A nanobody against the 2'-5' RNA ligase of Algoriphagus

A phenylalanine on a beta strand marks the site on this target, a 2'-5' RNA ligase from Algoriphagus, possibly one domain of it. Around its ring lie a histidine, a short helix and several charged side chains. Every structure and outcome here is computed, and none rests on a binding measurement.

The target: MKNMQKYFLAILPPQEFLEKVEELKLHLREKFNVKYALKSPAHVTVKMPFSYDEHKEEKLASMLQDFCSNKSTFGMRVKGVDTFGKRVIFLDIKAEQDLYTFQSDLKKFLKTQVHLPDELSDRNYHPHMTVAFKDLKRQIFEAVFQEVKEAKLESEFQVSELTLLKRLDGKWSPHMNFLLKN

The starting nanobody: EVQLVESGGGLVQAGDSLRLSCTASGRTSNLRAMAWFRQAPGKEREFVSVIFLAIELGDYADSVRGRFSISADSAKNTVYLQMNSLKPEDTAVYYCAVRSKNKYRDVLKPDGYTHWGQGTQVTVSS

Folding the sequences together gives this model.
């Protein structure tokens, strides 16, 4: 019997920076009641959410680890704040070609080997780390935007693993990690 | 190069609905946003709606919020503008536009859009 669950694939920042972003999101909840971004840890999506049979998770994990074992680590820089109109506030990713190549290769692998279709966002990829969306009302947008800018969050790190997140009880939690090749 | 083709315009009465389509073809990878602008006679081209392709999220000018909705067909590189409760002041040529640049803050301004369609006429009679 199939048991379809929801997953997505992302890059998570190092724990120290992850905690700083989570602290900012908690501050936004306290000050503005903007809290929807707390339903996931800080992340940069590389594959949009998909449904998959939970009974086949071990096979999926094996395939993802095989994919990642052939990929070199690469650098990522989080710096600056940008928005999608007045709807989403995110930390900007100063991405080098390596991230775009990784995402493109992953997308092709998932389509051809795992039979996961490309979503519109996967085909029009723009890396970002969301801190406020969905419950971000127009009336408070500028105040929240200034608050995020004043936090001056930035980080530079090596991406050494890919994370599979799983949807449980309305939240996204890190579920499995796959190591890139040194 | 990207090519944009609009369709769905026409003559309707106040209170009616229309649905506009914009299909992108050619080099459609790395598009950041697709938007609708409109231009009434003697007026400047004004923002109507945008969809951010990286997150499939729409936004609207205040004058159309609650009446218009924007959506995308992810398989076809097509964006739709559903226009409900049309008013005579909605009369204009409606243009589809795309941007492929990184900055999303200036989506309300035509200057940031790199390719435009030929436009489709919408006329709303009272």
């Amino acid at each position: 019997m199939k048991n379809m669950q929801k997953y997505f694939l992302a890059i998570l920042p190092p724990q120290e920076f992850l905690e700083k972003v989570e602290e900012l999101k908690l501050h936004l909840r306290e000050k503005f009641n903007v809290k929807y971004a707390l339903k996931s840890p800080a992340h940069v999506t590389v594959k949009m959410p998909f449904s998959y049979d939970e009974h086949k998770e071990e096979k999926l994990a094996s395939m993802l680890q095989d994919f990642c074992s052939n990929k070199s680590t690469f650098g990522m820089r989080v710096k600056g704040v940008d928005t999608f109109g007045k709807r989403v506030i995110f930390l900007d990713i100063k991405a080098e070609q390596d991230l775009y190549t990784f995402q493109s290769d992953l997308k092709k692998f998932l389509k051809t080997q795992v039979h996961l279709p490309d979503e519109l966002s996967d085909r029009n990829y723009h890396p970002h780390m969301t801190v406020a969306f969905k419950d971000l009302k127009r009336q408070i947008f500028e105040a929240v935007f200034q608050e995020v800018k004043e936090a001056k969050l930035e980080s530079e790190f090596q991406v050494s693993e890919l994370t599979l997140l799983k949807r449980l009880d309305g939240k996204w939690s890190p579920h499995m990690n796959f190591l890139l090749k040194n | 190069e990207v090519q944009l083709v609009e369709s769905g315009g026409g003559l309707v009465q106040a209170g009616d609905s229309l649905r506009l389509s914009c299909t992108a073809s050619g080099r459609t990878s790395n598009l950041r946003a697709m938007a609708w602008f409109r231009q009434a006679p003697g007026k400047e081209r004004e923002f109507v709606s945008v969809i951010f392709l990286a997150i499939e999220l729409g936004d609207y000018a205040d004058s159309v919020r609650g009446r218009f909705s924007i959506s995308a067909d992810s398989a076809k590189n097509t964006v739709y503008l559903q226009m409900n409760s049309l008013k005579p002041e909605d009369t204009a040529v409606y243009y589809c536009a795309v941007r492929s640049k990184n900055k999303y803050r200036d989506v309300l301004k035509p200057d940031g859009y790199t390719h435009w369609g030929q436009g489709t006429q919408v006329t709303v009679s009272s």

Numbering runs sequentially along each chain, without an antibody scheme. The phenylalanine is target F84, and binder F52, A54, I55 and Y104 initially gather around it. Residues belong to the binder unless marked as the target's. Each mutant is compared with the baseline, the best design so far.

1. Q: What does L53N+I55W do in CDR2? A: Predicted binding is greatly reduced. In the baseline, L53 rests against target L120 and N124, and I55 against target F84 and V88. The mutant cannot be placed reliably, so its contacts are unknown. A polar amide may suit the first spot poorly, or tryptophan may crowd the second.

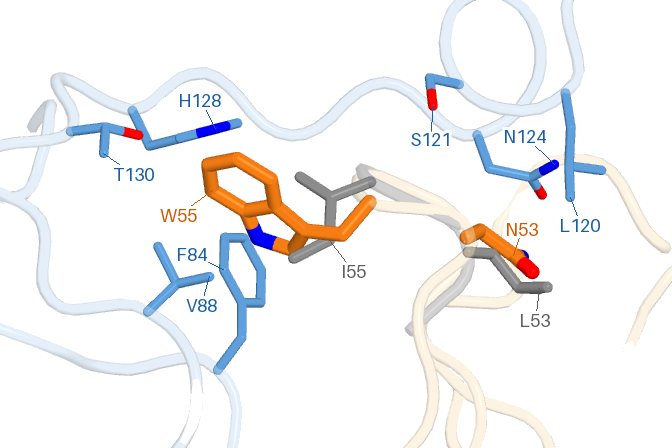
L53N+I55W laid onto the baseline's pose near target F84, V88, L120 and N124, with old side chains gray, new ones orange and target residues blue. Throughout, dashed lines are the polar contacts of just the one model drawn; a bond that most other predictions lack is treated as absent in the text.

2. Q: How does E56W, a large aromatic for an acid in CDR2, compare? A: It underperforms in silico. Glutamate and tryptophan both lie against target L120, so the extra bulk finds no new partner. The contacts do not explain the decline, though the indole may be too large here.

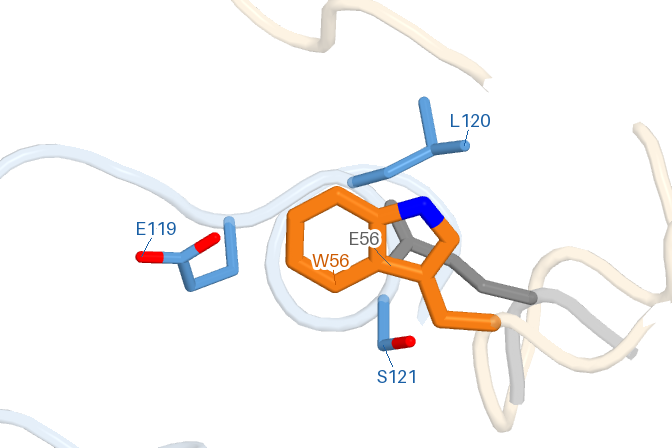
E56W beside target E119, L120 and S121.

3. Q: What follows from R32P+F52Q+R105M, one replacement in each CDR? A: The modelled interaction gets much weaker, and no dependable pose emerges. R32 hydrogen-bonds to target H126, which proline's side chain cannot do. F52 covers target F84 and G85, a surface probably less suited to glutamine. R105 only grazes the target. The three effects cannot be separated.

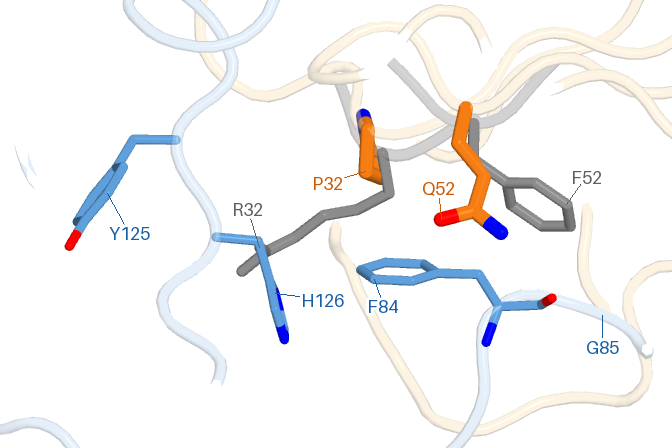
R32P and F52Q on the baseline's pose, near target F84, G85 and H126.

4. Q: What about the conservative pair I55L+Y104F, in CDR2 and CDR3? A: It is predicted to bind more weakly. L55 still touches target F84 and V88 and adds a backbone hydrogen bond to target S121, while D59 gains a bond to the backbone of target K86. F104 stays against target F84 and H126 but lacks the hydroxyl that bonds to the histidine. That loss may matter, as may leucine's different branching.

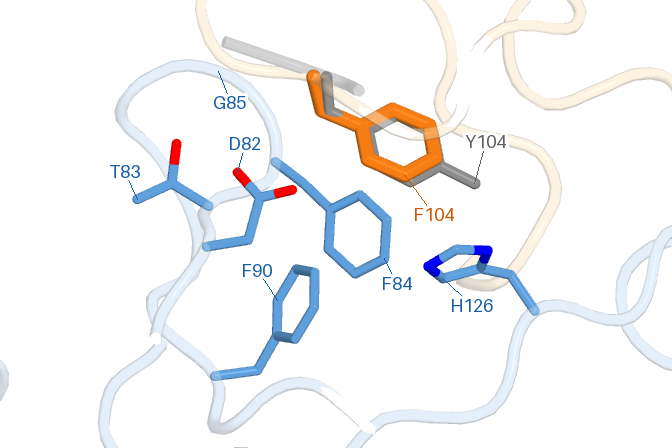
Y104F among target T83, F84, F90 and H126.

5. Q: What happens when F52W enlarges a CDR2 ring? A: The replacement is predicted to be harmful. W52 keeps the contacts with target F84 and G85 and also reaches target R87. Elsewhere, E56 comes near the like charge of target E119, and R65 stops leaning on target R138. The bigger ring may shift the binder unfavorably.

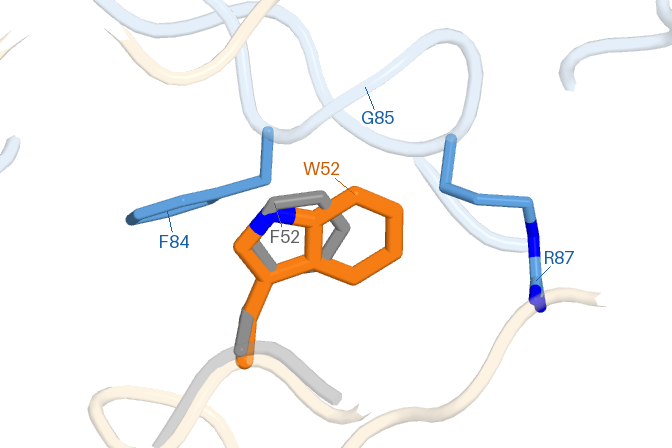
F52W beside target F84, G85 and R87.

6. Q: How does CDR2 respond to L53M+E56D+D59N? A: The mutant underperforms badly in silico and has no trustworthy pose. In the baseline, L53 and E56 both touch target L120, and D59 lies against target R87. Shortening one acid, neutralizing the other beside an arginine, or swapping leucine for a more flexible chain could each contribute.

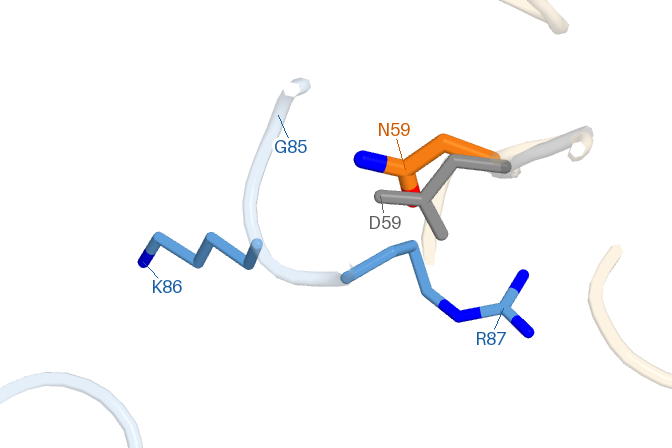
D59N on the baseline's pose, near target G85, K86 and R87.

7. Q: What does I55L do when joined by a CDR3 replacement, as I55L+R105V? A: Predicted binding is sharply reduced, leaving the pose uncertain. I55 sits on target F84 and V88, whereas R105 merely brushes target D82 and F145. Since I55L retains a pose in mutant 4, the valine may be disturbing CDR3, but neither replacement is tested alone.

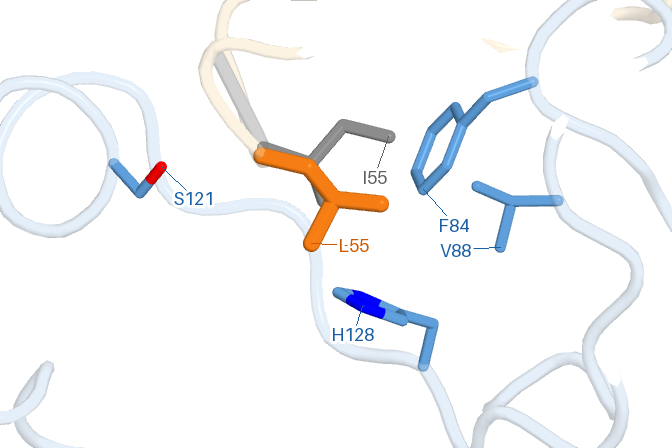
I55L near target F84, V88, S121 and H128.

8. Q: What comes of R99Q+Y104H+L108K, all in CDR3? A: It is predicted to bind far more weakly, with no reliable placement. Of the three original residues, only Y104 holds the target steadily, at target F84 and H126. A smaller, more polar ring may fill that spot less well, and the other two replacements could alter the loop's shape.

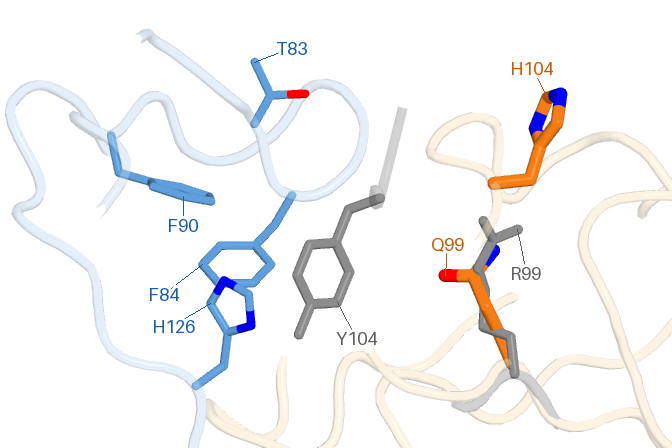
Y104H and R99Q on the baseline's pose, with target T83, F84, F90 and H126.

9. Q: What if two aromatics become flexible chains, in F52L+Y104K? A: The modelled interaction gets far weaker. Both original rings lie against target F84, and the mutant finds no convincing pose. Removing them together plausibly leaves too little flat surface against that phenylalanine.

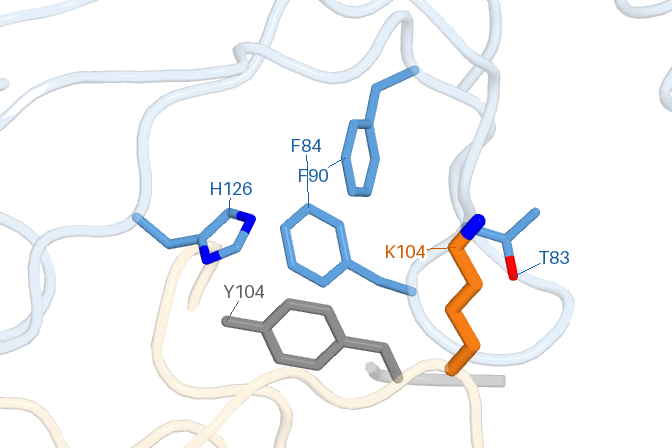
Y104K on the baseline's pose, near target T83, F84, F90 and H126.

10. Q: What is the effect of T28N+G58K, in CDR1 and CDR2? A: The pair is predicted to be very harmful, and the pose is unresolved. T28 scarcely meets target N124, while G58 hydrogen-bonds through its backbone to target R87. Lysine may restrict a backbone that needs glycine's freedom, or bring unwelcome positive charge near the arginine, though T28N cannot be excluded.

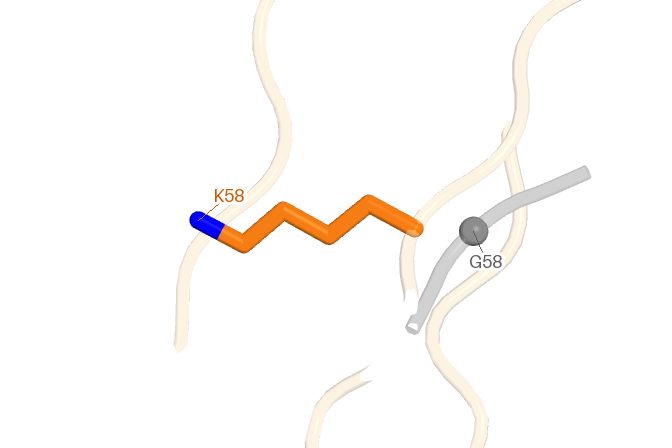
G58K, with no target residue close enough to be drawn.

11. Q: How does E56L, an aliphatic side chain for the CDR2 acid, fare? A: Predicted binding is improved, and this becomes the baseline. L56 lies against target L120, as the glutamate does. L31 gains a backbone hydrogen bond to target N124, and framework S74 now touches and hydrogen-bonds to target E119, although L53 leaves target L120. Considering E56W too, this spot beside a leucine and an acid seems to prefer an uncharged side chain of moderate size.

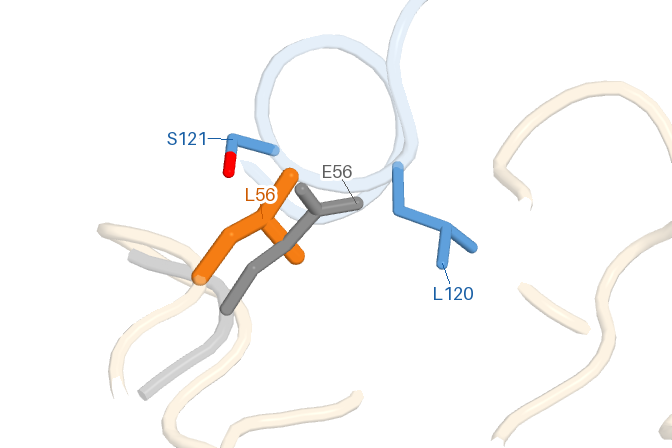
E56L beside target L120 and S121.

12. Q: What does N30G+L31F+I55T do across CDR1 and CDR2? A: It underperforms by a wide margin in silico. N30 and L31 each make a backbone hydrogen bond to target N124, which G30 and F31 only skim. I55 touches target F84, V88 and H128, whereas the smaller, polar T55 keeps only the phenylalanine. Y104 gains contact with target T83, apparently too little to offset these losses.

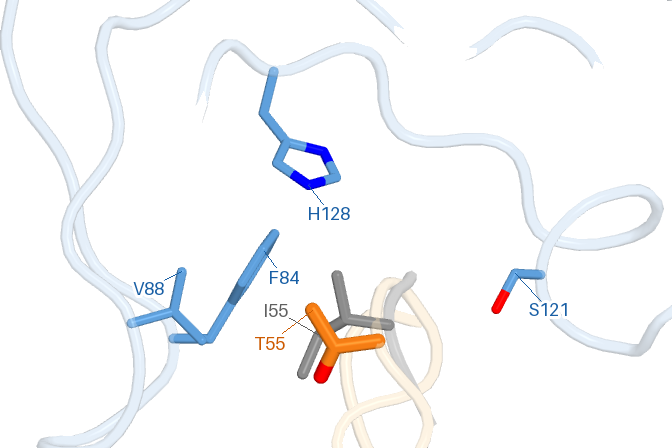
I55T near target F84, V88, S121 and H128.

13. Q: What follows when D59N+R105N puts amides in CDR2 and CDR3? A: Predicted binding is greatly reduced, and no pose is secure. In this baseline, D59 rests on target R87 and forms a salt bridge with target R138, which neutral asparagine cannot reproduce. R105 makes only glancing contacts. The lost charge is a plausible cause, but it is not isolated.

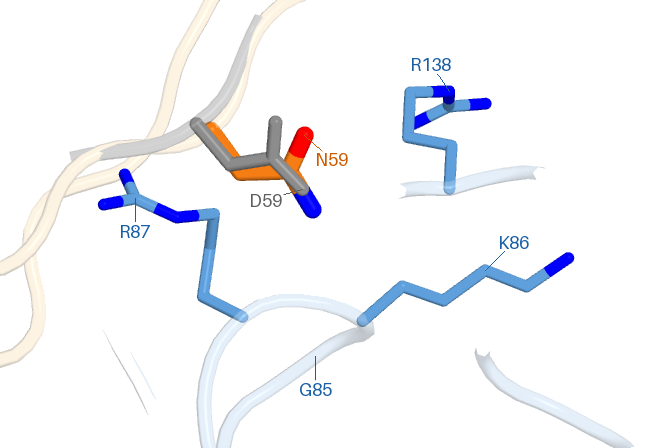
D59N on the baseline's pose, near target K86, R87 and R138.

14. Q: How does L53E+Y104L, in CDR2 and CDR3, compare? A: The modelled interaction gets much weaker, with no dependable pose to inspect. L53 lies against target N124 and bonds through its backbone to target S121, and a charge may be costly there. Leucine at 104 offers neither the ring nor the hydroxyl that tyrosine presents to target F84 and H126.

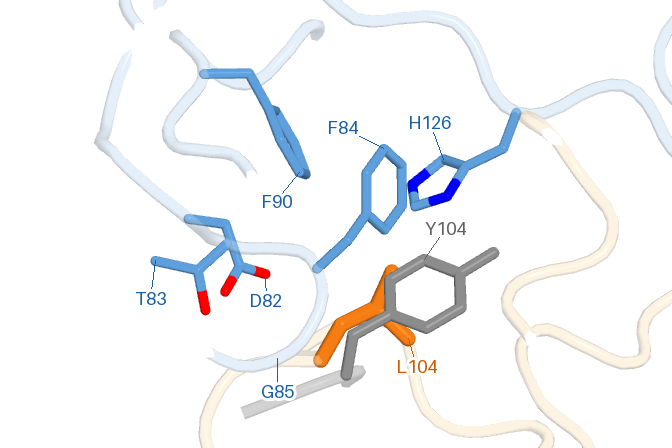
Y104L among target T83, F84, F90 and H126.

15. Q: What about S29E+L53Q+Y104G, spanning the three CDRs? A: It is predicted to bind far more weakly. E29 turns a marginal contact into a salt bridge with target K107. Q53 keeps leucine's contacts and adds target L120, and D59 bonds to the backbone of target K86. However, G104 gives up target F84 and H126, and S74 loses its bond to target E119. Leaving the aromatic patch uncovered probably outweighs the gains.

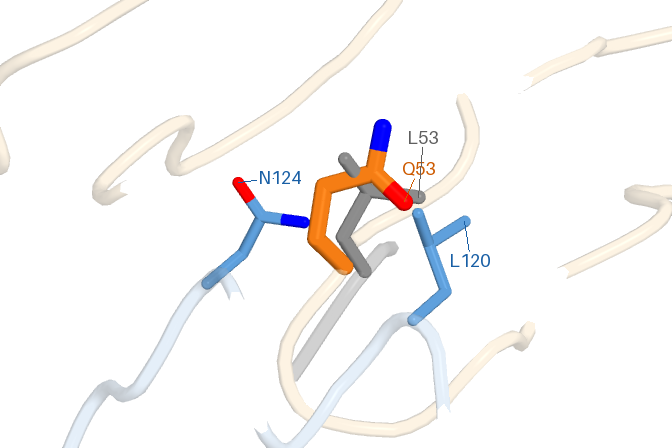
L53Q beside target L120 and N124.

16. Q: What happens when A54S+L108Y brings hydroxyls into CDR2 and CDR3? A: The mutant outperforms the baseline in silico and replaces it. L108 has no lasting target contact, but Y108 lies on target G85 and K86 and hydrogen-bonds to the latter's backbone. S54 moves from target F84 to target H126, and both it and L53 lose backbone bonds to target S121. L56 now touches that serine, and Y104 touches target T83. Tyrosine's new foothold may explain the gain, though the pair is tested only together.

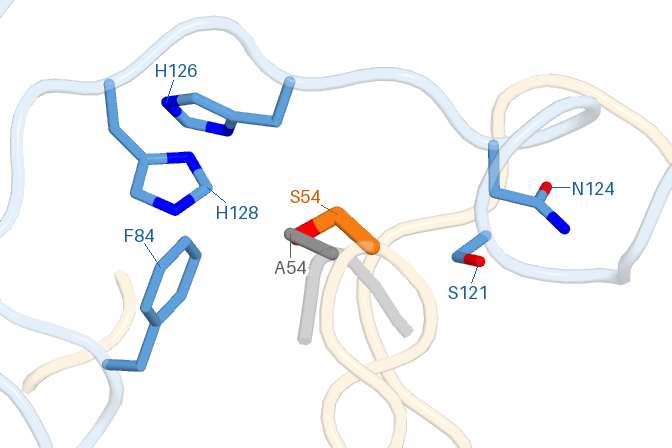
A54S near target F84, S121, N124 and H126.

17. Q: What does R32Y+K103R+Y104R do in CDR1 and CDR3? A: The modelled interaction gets stronger, and all three replacements enter the baseline. R104 makes no steady contact, giving up tyrosine's hold on target T83, F84, G85 and H126. Y32 loses arginine's bond to target H126, but covers target F84 and H126 and bonds to the backbone of target T83. Unlike K103, R103 engages the target, forming salt bridges with target D82 and D92 despite the nearby positive charge of target K94. K101 also pairs with target D82, while F52 leaves target R87 and R105 loses a salt bridge with target E142. Y32 seems to inherit the aromatic role, which could explain why Y104 is dispensable here.

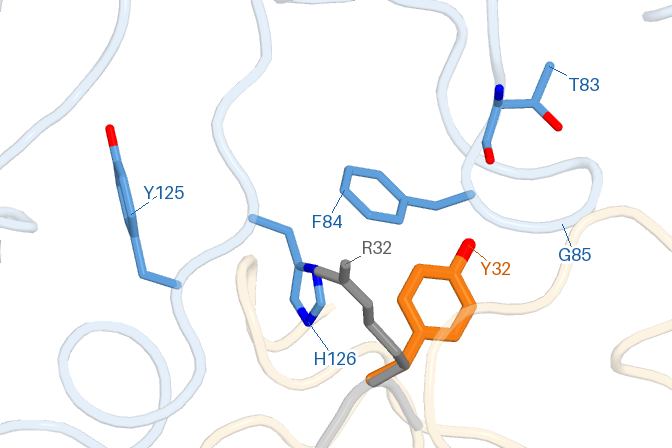
R32Y beside target T83, F84, G85 and H126.

18. Q: What results from S54A+L56E+Y108S, in CDR2 and CDR3? A: The combination is predicted to be very harmful, so the baseline stands. A54 regains target F84, both A54 and L53 recover backbone bonds to target S121, and L57 touches target R87. E56 shifts from target S121 to L120, and L53 also returns to that leucine. Yet S108 no longer holds target G85 or K86, S74 leaves target E119, and K101 loses target D82. The restored acid and missing tyrosine are likely contributors, consistent with mutants 11 and 16.

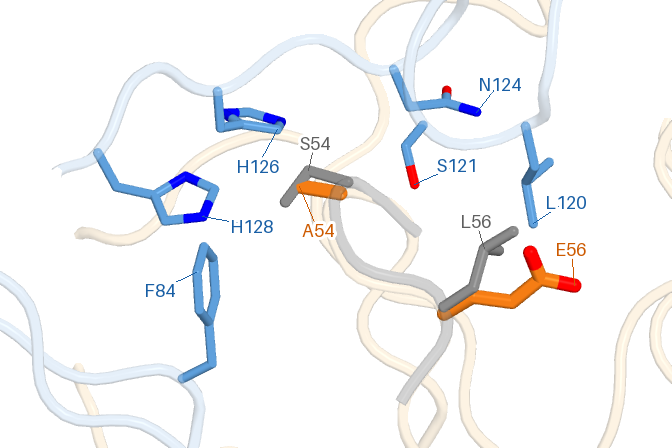
S54A and L56E near target F84, L120, S121 and H126.

The best design overall is mutant 17, carrying R32Y+A54S+E56L+K103R+Y104R+L108Y. It has a confidently modelled interface and is predicted to bind far more tightly than the start.

Its sequence: EVQLVESGGGLVQAGDSLRLSCTASGRTSNLYAMAWFRQAPGKEREFVSVIFLSILLGDYADSVRGRFSISADSAKNTVYLQMNSLKPEDTAVYYCAVRSKNRRRDVYKPDGYTHWGQGTQVTVSS

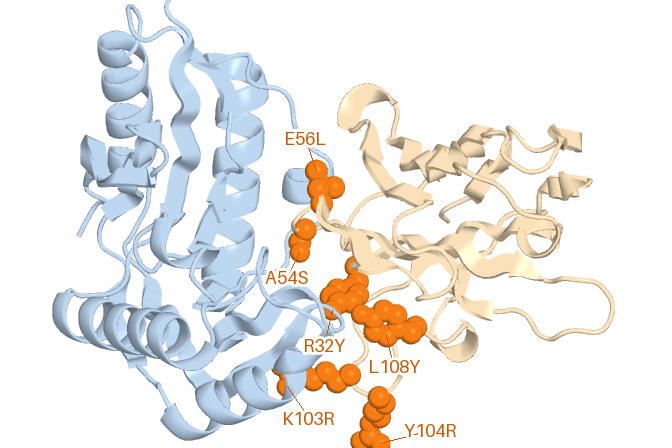
The final complex, with the target pale blue, the binder pale orange and side chains that differ from the start as orange spheres.

What does this target want? The predictions favor nonpolar cover over target F84, supplied by F52, I55 and a tyrosine that also meets target H126, finally at position 32. They favor a medium, uncharged side chain at 56, near target L120 and S121. Although never tested singly, tyrosine at 108 suits the backbone of target G85 and K86, basic residues at 101 and 103 suit target D82, with R103 also reaching target D92, and D59 suits target R87 and R138. Hydrogen bonds from the CDR1 backbone, G58 and framework S74 and N77 complete the rim, with L53 against target N124 and S54 against target H126.

The predictions argue against tryptophan at 52 or 56 and an acid at 56. With less certainty, since the replacements come in groups, they also discourage changing L53, I55, G58 or D59, and removing the tyrosine at 104 without supplying another ring for target F84 and H126.